# Antibody Fv mutations against a Chloroflexales DUF4926 domain

The binder covered a patch of strands and loops on a DUF4926 domain-containing protein from Chloroflexales. This surface combined hydrophobic and aromatic side chains with glutamates, arginines and accessible backbone groups. All structures and outcomes here were computed, and no affinity was measured.

Target sequence: MNVEDMLPKYRHGDRVRIDPSVETLPALPSYQGVIIEAIPSHAEQRMGYNLQIDGDIRQARRWFFYEDQLTLVSS

Starting antibody Fv: VH: QVQLQESGPGLVAPSQSLSITCTVSGFSLTSKAVNWVRQPPGKGLEWLGMITYDGNTNYNSALKSRLSISKDNSKSQVFLKMNSLHTDDTARYYCARHHGLEMDYWGQGTTLTVSS VL: DIVLTQSPASLSASVGETVTITCRASGNISRILAWYQQKQGKSPQLLVYYADQLEDGVPSRFSGSGSGTQYSLKINSLQPDDFGSYYCQHDYGLPLTFGGGTKLEIK

The two are predicted to dock like this:
Amino acid sequence: MNVEDMLPKYRHGDRVRIDPSVETLPALPSYQGVIIEAIPSHAEQRMGYNLQIDGDIRQARRWFFYEDQLTLVSS
Amino acid sequence: QVQLQESGPGLVAPSQSLSITCTVSGFSLTSKAVNWVRQPPGKGLEWLGMITYDGNTNYNSALKSRLSISKDNSKSQVFLKMNSLHTDDTARYYCARHHGLEMDYWGQGTTLTVSS
Amino acid sequence: DIVLTQSPASLSASVGETVTITCRASGNISRILAWYQQKQGKSPQLLVYYADQLEDGVPSRFSGSGSGTQYSLKINSLQPDDFGSYYCQHDYGLPLTFGGGTKLEIK
């Protein structure tokens, strides 16, 4: 698959939910967040995103998730 | 806690084959990719290849003909096989978890010496 | 293949100094760049990902910056524990490649 053919499903500002089966270290403070930007993974040929996660006291921290780990909450 | 640990033969003769096992814990091989990286003594890091969450493999193009990466999800093990060893393959071999766009956890590495 | 060129290859500095290490990519990598620290005899450890995001537990005196083809790692107020080797690495495309490394030594 060519990364140029991948179109992001989500855009900046979309609110999404992370699949509850996804495990992180450190643990997520919440399973909801806001899309900051789309970042395709060329190595894994998957669309990904940096998120700001609800309740994270580190405002500049970004958490990366693949598109198939997310569902839309609101736009 | 996420851990990776490499285990290999230590010393191998030239022209023989290498098999190294990476045993992981604290995460599932069905959710994260794993990279193999080597470091010759006193030198920098060289990416060898990776196996993705769904079992696809990608290799360093210069070494592709000699490398094979596989895994057993149920045993939490990733395998590196390298054929036709030369003395230049002497290095410390690491496995590292791929998280998103970076390698966030590394094993301690295992040393391979290729010598007659 | 995208080549990462680190500068300087080696650097001597004193505790308390501020140093900057650079990484130049042969093509645009769109901030998909990580920095690793490797202390003598130890495994590499992730410091920074996506050019400017500090890994959890990394002291705030480390900072990354850059875009396009030019990236930097800055270490403010060097501590004794900061001496070792530093590597940049991109994940923009295949193959993944590392920079040649920068050895940071005590003056």

Binder residues carry the prefix VH or VL, and residues without one belong to the target. Numbering is sequential along each chain and follows no antibody scheme.

In the starting model, VH L101 lay against I39, S41 and F64, while CDR-H2 lined A43, E44 and R46. VL reached E37, I39, H42, A43, R62 and P26. Each trial was built on, and compared with, the incumbent, meaning the best design up to that point.

## The heavy-chain loops, from F64 to R46

Trial 1, VH G100->N, was predicted to stabilize the complex. The glycine in CDR-H3 had only grazed S41, F64 and Y66. Asparagine packed against F64 and hydrogen-bonded to Y66 through its own backbone, so it probably filled unused space beside the aromatic rings. This design became the incumbent.

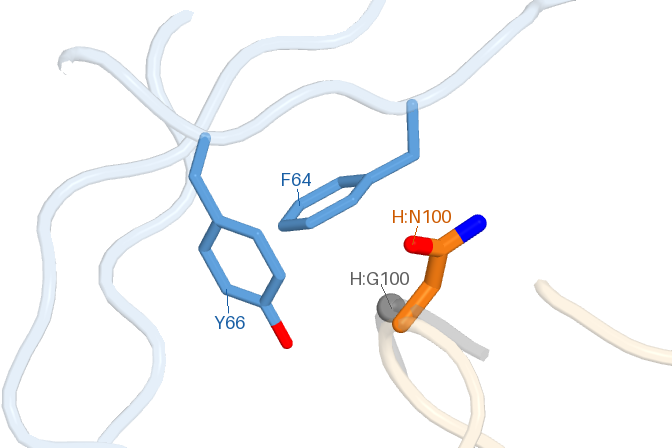
VH G100->N beside F64 and Y66, with the old side chain in gray, the new one in orange and target residues in blue. Each close-up shows one of several predicted models, with close polar atoms joined by dashes; the description keeps to bonds found in a majority of the models.

Trial 2 combined VH Y53->F + VH N56->T + VH N58->D + VH Y105->F, with a predicted destabilizing effect. In CDR-H2, VH Y53 had rested on R46, whereas phenylalanine only skimmed E44 and R46. The other three positions lost faint contacts with Q45, A43 or L25. A looser fit along CDR-H2 was a plausible cause, though no single mutation could be blamed.

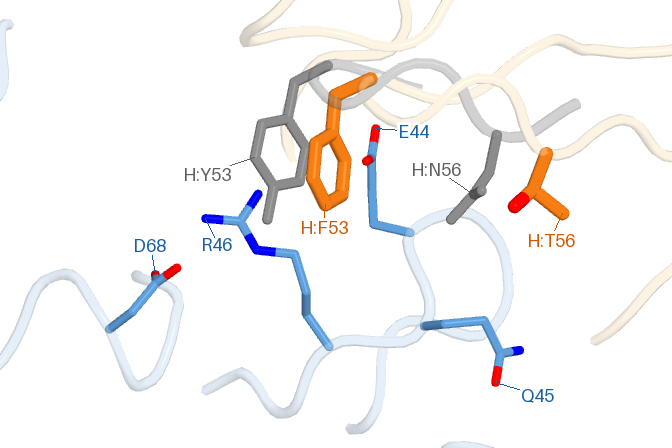
VH Y53->F and VH N56->T near E44, Q45, R46 and D68.

VH L101->N, in trial 3, was predicted to destabilize the complex severely. Leucine had packed on S41 and F64, and with asparagine no reliable binding arrangement emerged. The two side chains are similar in size, which suggested that leucine's nonpolar character mattered beside the phenyl ring.

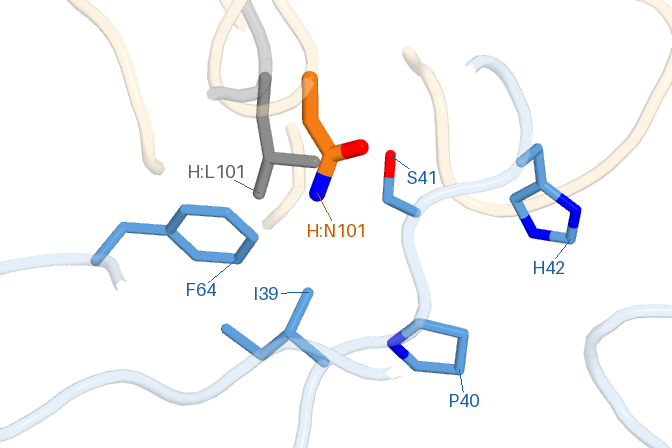
VH L101->N with I39, S41, H42 and F64.

Trial 4 made VH A33->G, and the prediction was a more stable complex. The alanine in CDR-H1 had been in marginal contact with E44. The glycine backbone hydrogen-bonded to that glutamate, and VH H98 also packed against it. Removing the methyl group may have let the carboxylate approach the main chain. The mutation was carried forward.

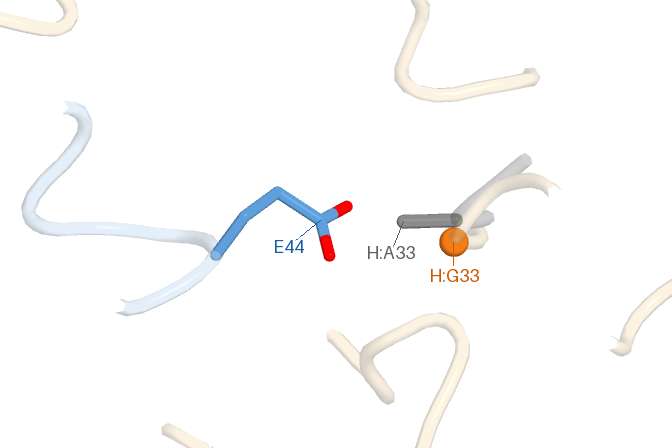
VH A33->G next to E44.

## The rim of the interface and the H42–R46 stretch

In trial 5, VH E102->Q + VL S30->N + VL R31->K + VL G93->S was predicted to stabilize the complex. The first three positions had no persistent target contact before or after; the starting salt bridge from VL R31 to E37 was already absent in the incumbent. VL position 93 brushed H42 as either residue. The contacts did not explain the gain, and all four mutations entered the incumbent together.

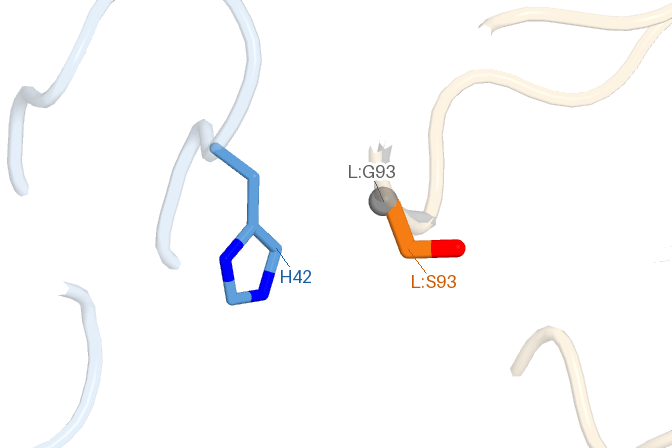
VL G93->S beside H42.

Strong destabilization was predicted for trial 6, VH S31->D + VH Y53->R + VH H98->N + VL S93->D. VH Y53 had packed on R46 and made a backbone hydrogen bond to E44. Arginine kept the packing and formed a salt bridge with D68, but lost that hydrogen bond and put its positive charge close to R46. VH D31 gave up a faint contact with R46, and VL D93 still just reached H42. Other gains, including a VH N98 hydrogen bond to E44 and a VH D54 salt bridge to R46, did not compensate.

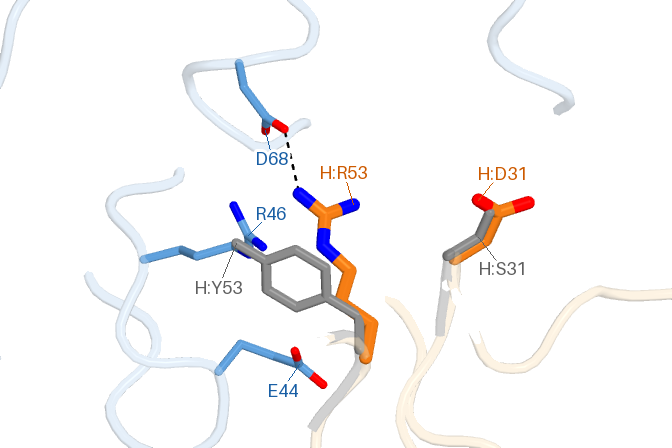
VH Y53->R and VH S31->D near E44, R46 and D68.

Trial 7 took VH H98->N alone, which was predicted to destabilize the complex. Histidine had by then touched A43 and E44 only lightly, and asparagine hydrogen-bonded to E44. However, the VH Y53 backbone lost its bond to the same glutamate, and VL D56 came away from L25. The new bond seemed to replace existing contacts rather than add to them.

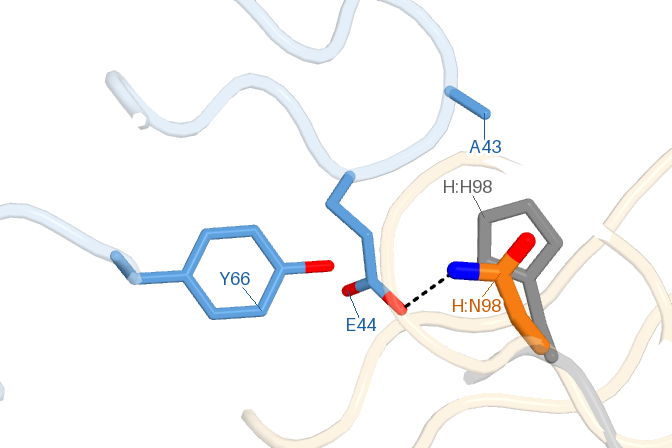
VH H98->N with A43, E44 and Y66.

## The light-chain face and CDR-H2

With VH Y53->G + VL D56->N + VL D91->P + VL Y92->T, trial 8 gave a large predicted loss of stability. Glycine surrendered the tyrosine's contacts with E44 and R46, VL N56 loosened from L25 and P26, and VL P91 lost a light touch on A43. VL T92 made a main-chain hydrogen bond with the H42 backbone. The binder also shifted on the target, losing the VH N100 bond to Y66 and the packing of VL Y50 on N50, so the damage appeared to be widespread.

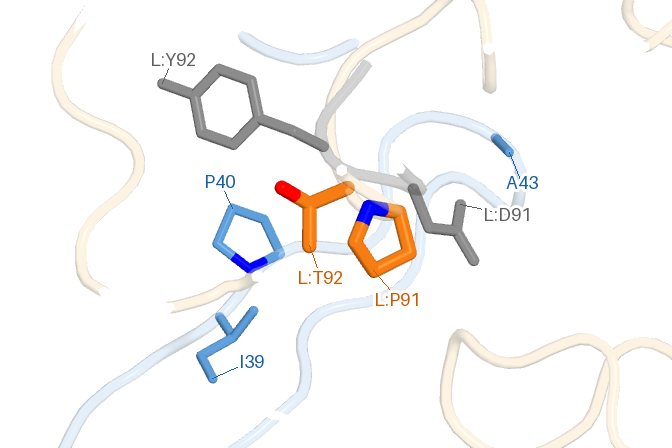
VL Y92->T and VL D91->P near I39, P40 and A43.

Trial 9, VH S31->L + VH N100->Q + VL Y50->W + VL L96->H, was predicted to destabilize the complex markedly. VL Y50 had hydrogen-bonded to E37 and packed on I39 and N50. Tryptophan, which has no hydroxyl, lay against N50, R62, W63 and F64 instead. VH Q100 stayed on F64 but traded the Y66 bond for one to the F64 backbone. VH L31 had no lasting contact, and VL H96 remained marginal at A43. Hydrogen bonds from VH Y53 to E44 and VH N58 to A43 also disappeared. The wider aromatic contact apparently could not offset these losses.

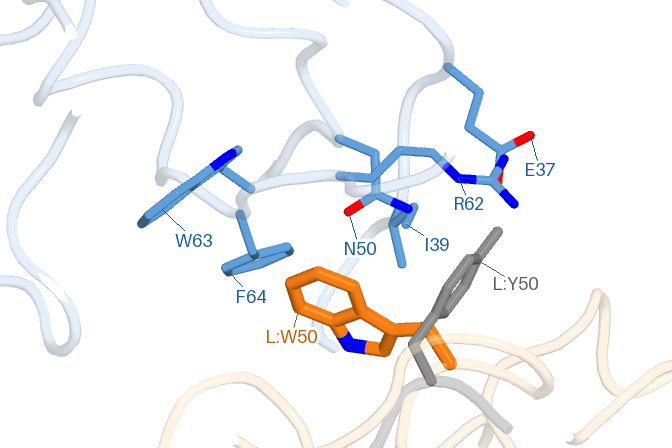
VL Y50->W among E37, I39, N50, R62, W63 and F64.

Trial 10 isolated VH Y53->R, and destabilization was again predicted. Arginine bridged to D68, VH D54 paired with R46, and VH N56 hydrogen-bonded to Q45. Even so, a neutral ring against R46 had become a like charge, and the backbone bond to E44 was gone. Repulsion from R46 probably contributed to the cost.

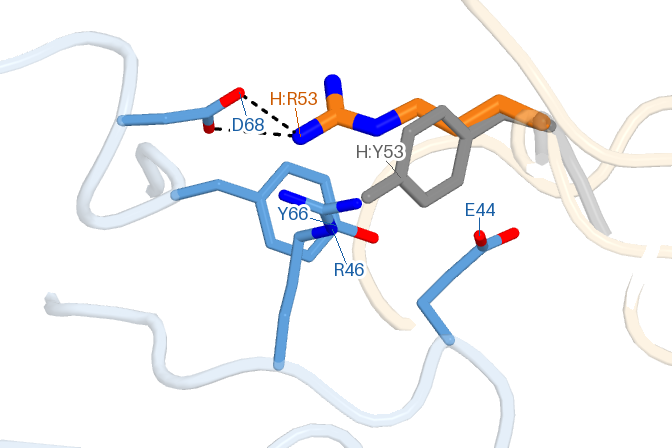
VH Y53->R with E44, R46, Y66 and D68.

## CDR-H3 and CDR-L3 around S41 and H42

VH Y53->H + VH L101->H + VL D56->M + VL L94->W, in trial 11, was predicted to be heavily destabilizing. The original residues had packed on R46, on S41 and F64, on L25 and P26, and on H42 and A43, respectively. The variant could not be placed on the target with confidence, leaving the individual effects unresolved.

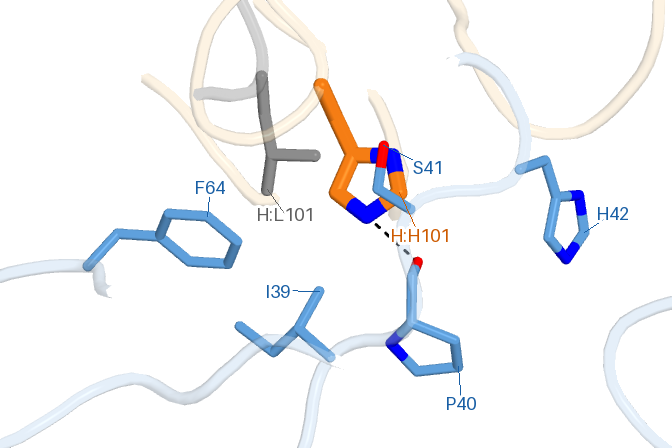
VH L101->H near I39, S41, H42 and F64.

For trial 12, VH N100->E + VH L101->Y + VL Y50->T + VL L94->I, predicted stability fell sharply. These mutations replaced both CDR-H3 residues on F64, the tyrosine bonded to E37 and the leucine over H42 and A43. No dependable model of the complex resulted, so the new contacts were unknown.

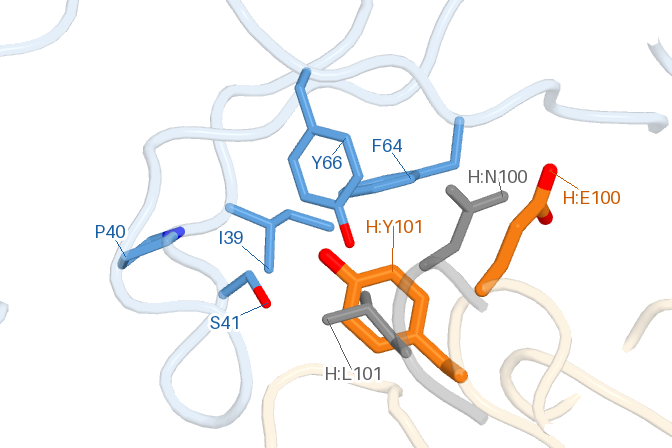
VH L101->Y and VH N100->E near I39, S41, F64 and Y66.

Trial 13 changed only VL L94->Q and was predicted to destabilize the complex greatly. Leucine in CDR-L3 had covered H42 and A43. Glutamine stayed on H42 and hydrogen-bonded to its backbone, but no longer packed on A43. Nonpolar cover for the alanine's methyl group seemed to be worth more than the added bond.

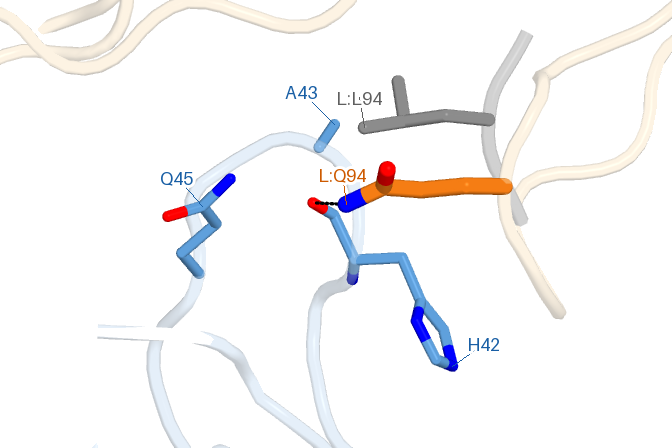
VL L94->Q beside H42, A43 and Q45.

In trial 14, VH L101->D brought severe predicted destabilization. As with asparagine, the packing on S41 and F64 gave way to a model with no trustworthy placement. Burying a carboxylate against a phenyl ring would be expected to carry a high cost in lost hydration.

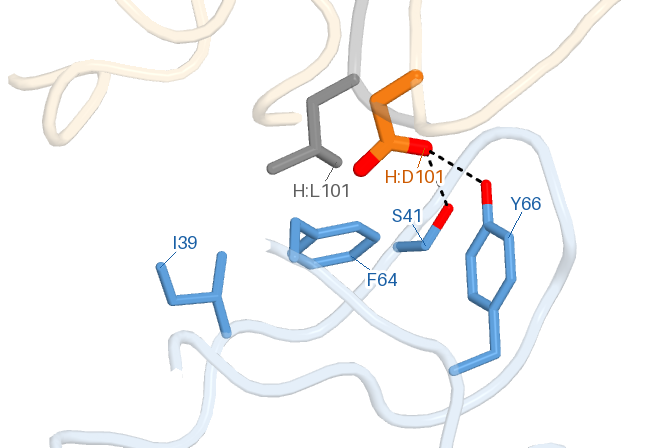
VH L101->D with I39, S41, F64 and Y66.

## The E44 loop and its flanking strands

Trial 15, VH T52->I, left predicted stability essentially unchanged. Threonine had packed on E44, and isoleucine extended that contact to Q45, while the VH Y53 backbone bond to E44 was lost. The two effects may have cancelled, and the incumbent kept threonine.

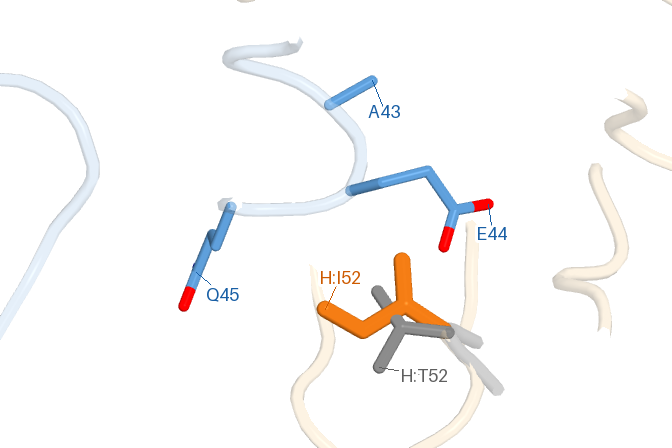
VH T52->I near A43, E44 and Q45.

VH L101->Y on its own, in trial 16, was predicted to destabilize the complex, though less than asparagine or aspartate had. Tyrosine preserved the packing on S41 and F64, added I39 and hydrogen-bonded to the I39 backbone. VH N100 and VL Y50 gained contacts with F64, but VL Y50 left N50, VL D56 left L25, and VH Y53 lost its bond to E44. The ring probably supplied suitable nonpolar surface while its bulk disturbed the surrounding fit.

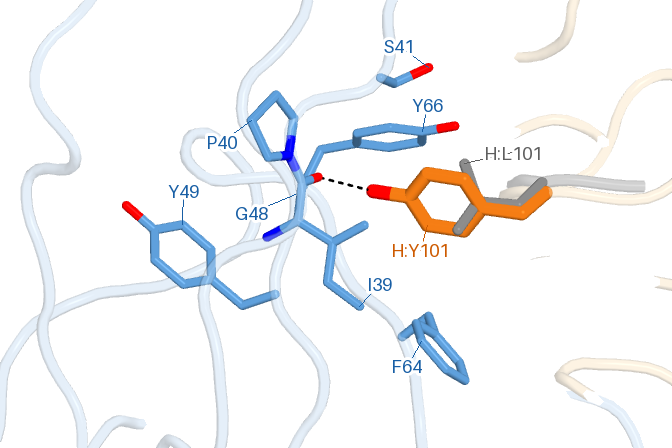
VH L101->Y among I39, S41, F64 and Y66.

Trial 17 joined VH Y53->R + VH H98->N + VL N30->I + VL S93->N, and the complex was predicted to be far less stable. VH R53 again sat close to R46 while bridging to D68, and VH N98 again bonded to E44. VL position 30 remained off the target, and VL N93 grazed H42 as serine had. VH D54 paired with R46 and VL Q53 bonded to the A60 backbone, while VL D56 lost L25. Both VH mutations had been unfavorable singly, so their costs may have accumulated.

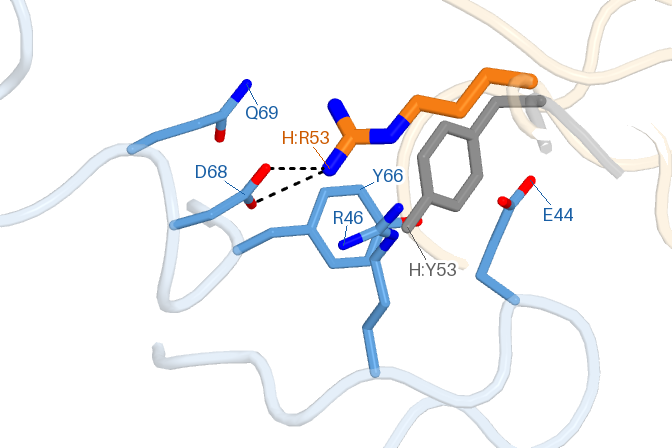
VH Y53->R near E44, R46, Y66, D68 and Q69.

## The resulting interface

The best design overall was the incumbent from trial 5, carrying VH A33->G + VH G100->N + VH E102->Q + VL S30->N + VL R31->K + VL G93->S. Its interface was modelled with confidence, and the complex was predicted to be much more stable than the starting one.

Final Fv: VH: QVQLQESGPGLVAPSQSLSITCTVSGFSLTSKGVNWVRQPPGKGLEWLGMITYDGNTNYNSALKSRLSISKDNSKSQVFLKMNSLHTDDTARYYCARHHNLQMDYWGQGTTLTVSS VL: DIVLTQSPASLSASVGETVTITCRASGNINKILAWYQQKQGKSPQLLVYYADQLEDGVPSRFSGSGSGTQYSLKINSLQPDDFGSYYCQHDYSLPLTFGGGTKLEIK

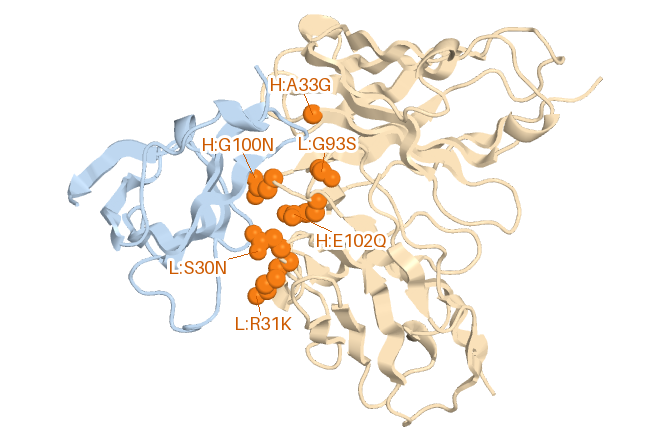
The whole final complex, with the target in pale blue, the binder in pale orange and side chains that differ from the start as orange spheres.

The predictions favored moderately sized nonpolar side chains at two places: VH L101 on S41 and F64, and VL L94 on H42 and A43. They preferred asparagine to glycine at VH 100, beside F64 and Y66. Around E44 they favored glycine at VH 33 and histidine at VH 98, and accepted threonine or isoleucine at VH 52. Against R46, the neutral ring of VH Y53 was preferred to arginine.

The best model also kept VL Y50 on E37, I39 and N50, VL D56 on L25 and P26, and VH N58 bonded to the A43 backbone, although these were never mutated singly. The predictions argued against small polar or acidic residues at VH 101, extra bulk there, glutamine at VL 94 and a positive charge beside R46. New hydrogen bonds and salt bridges generally did not pay when they displaced existing contacts.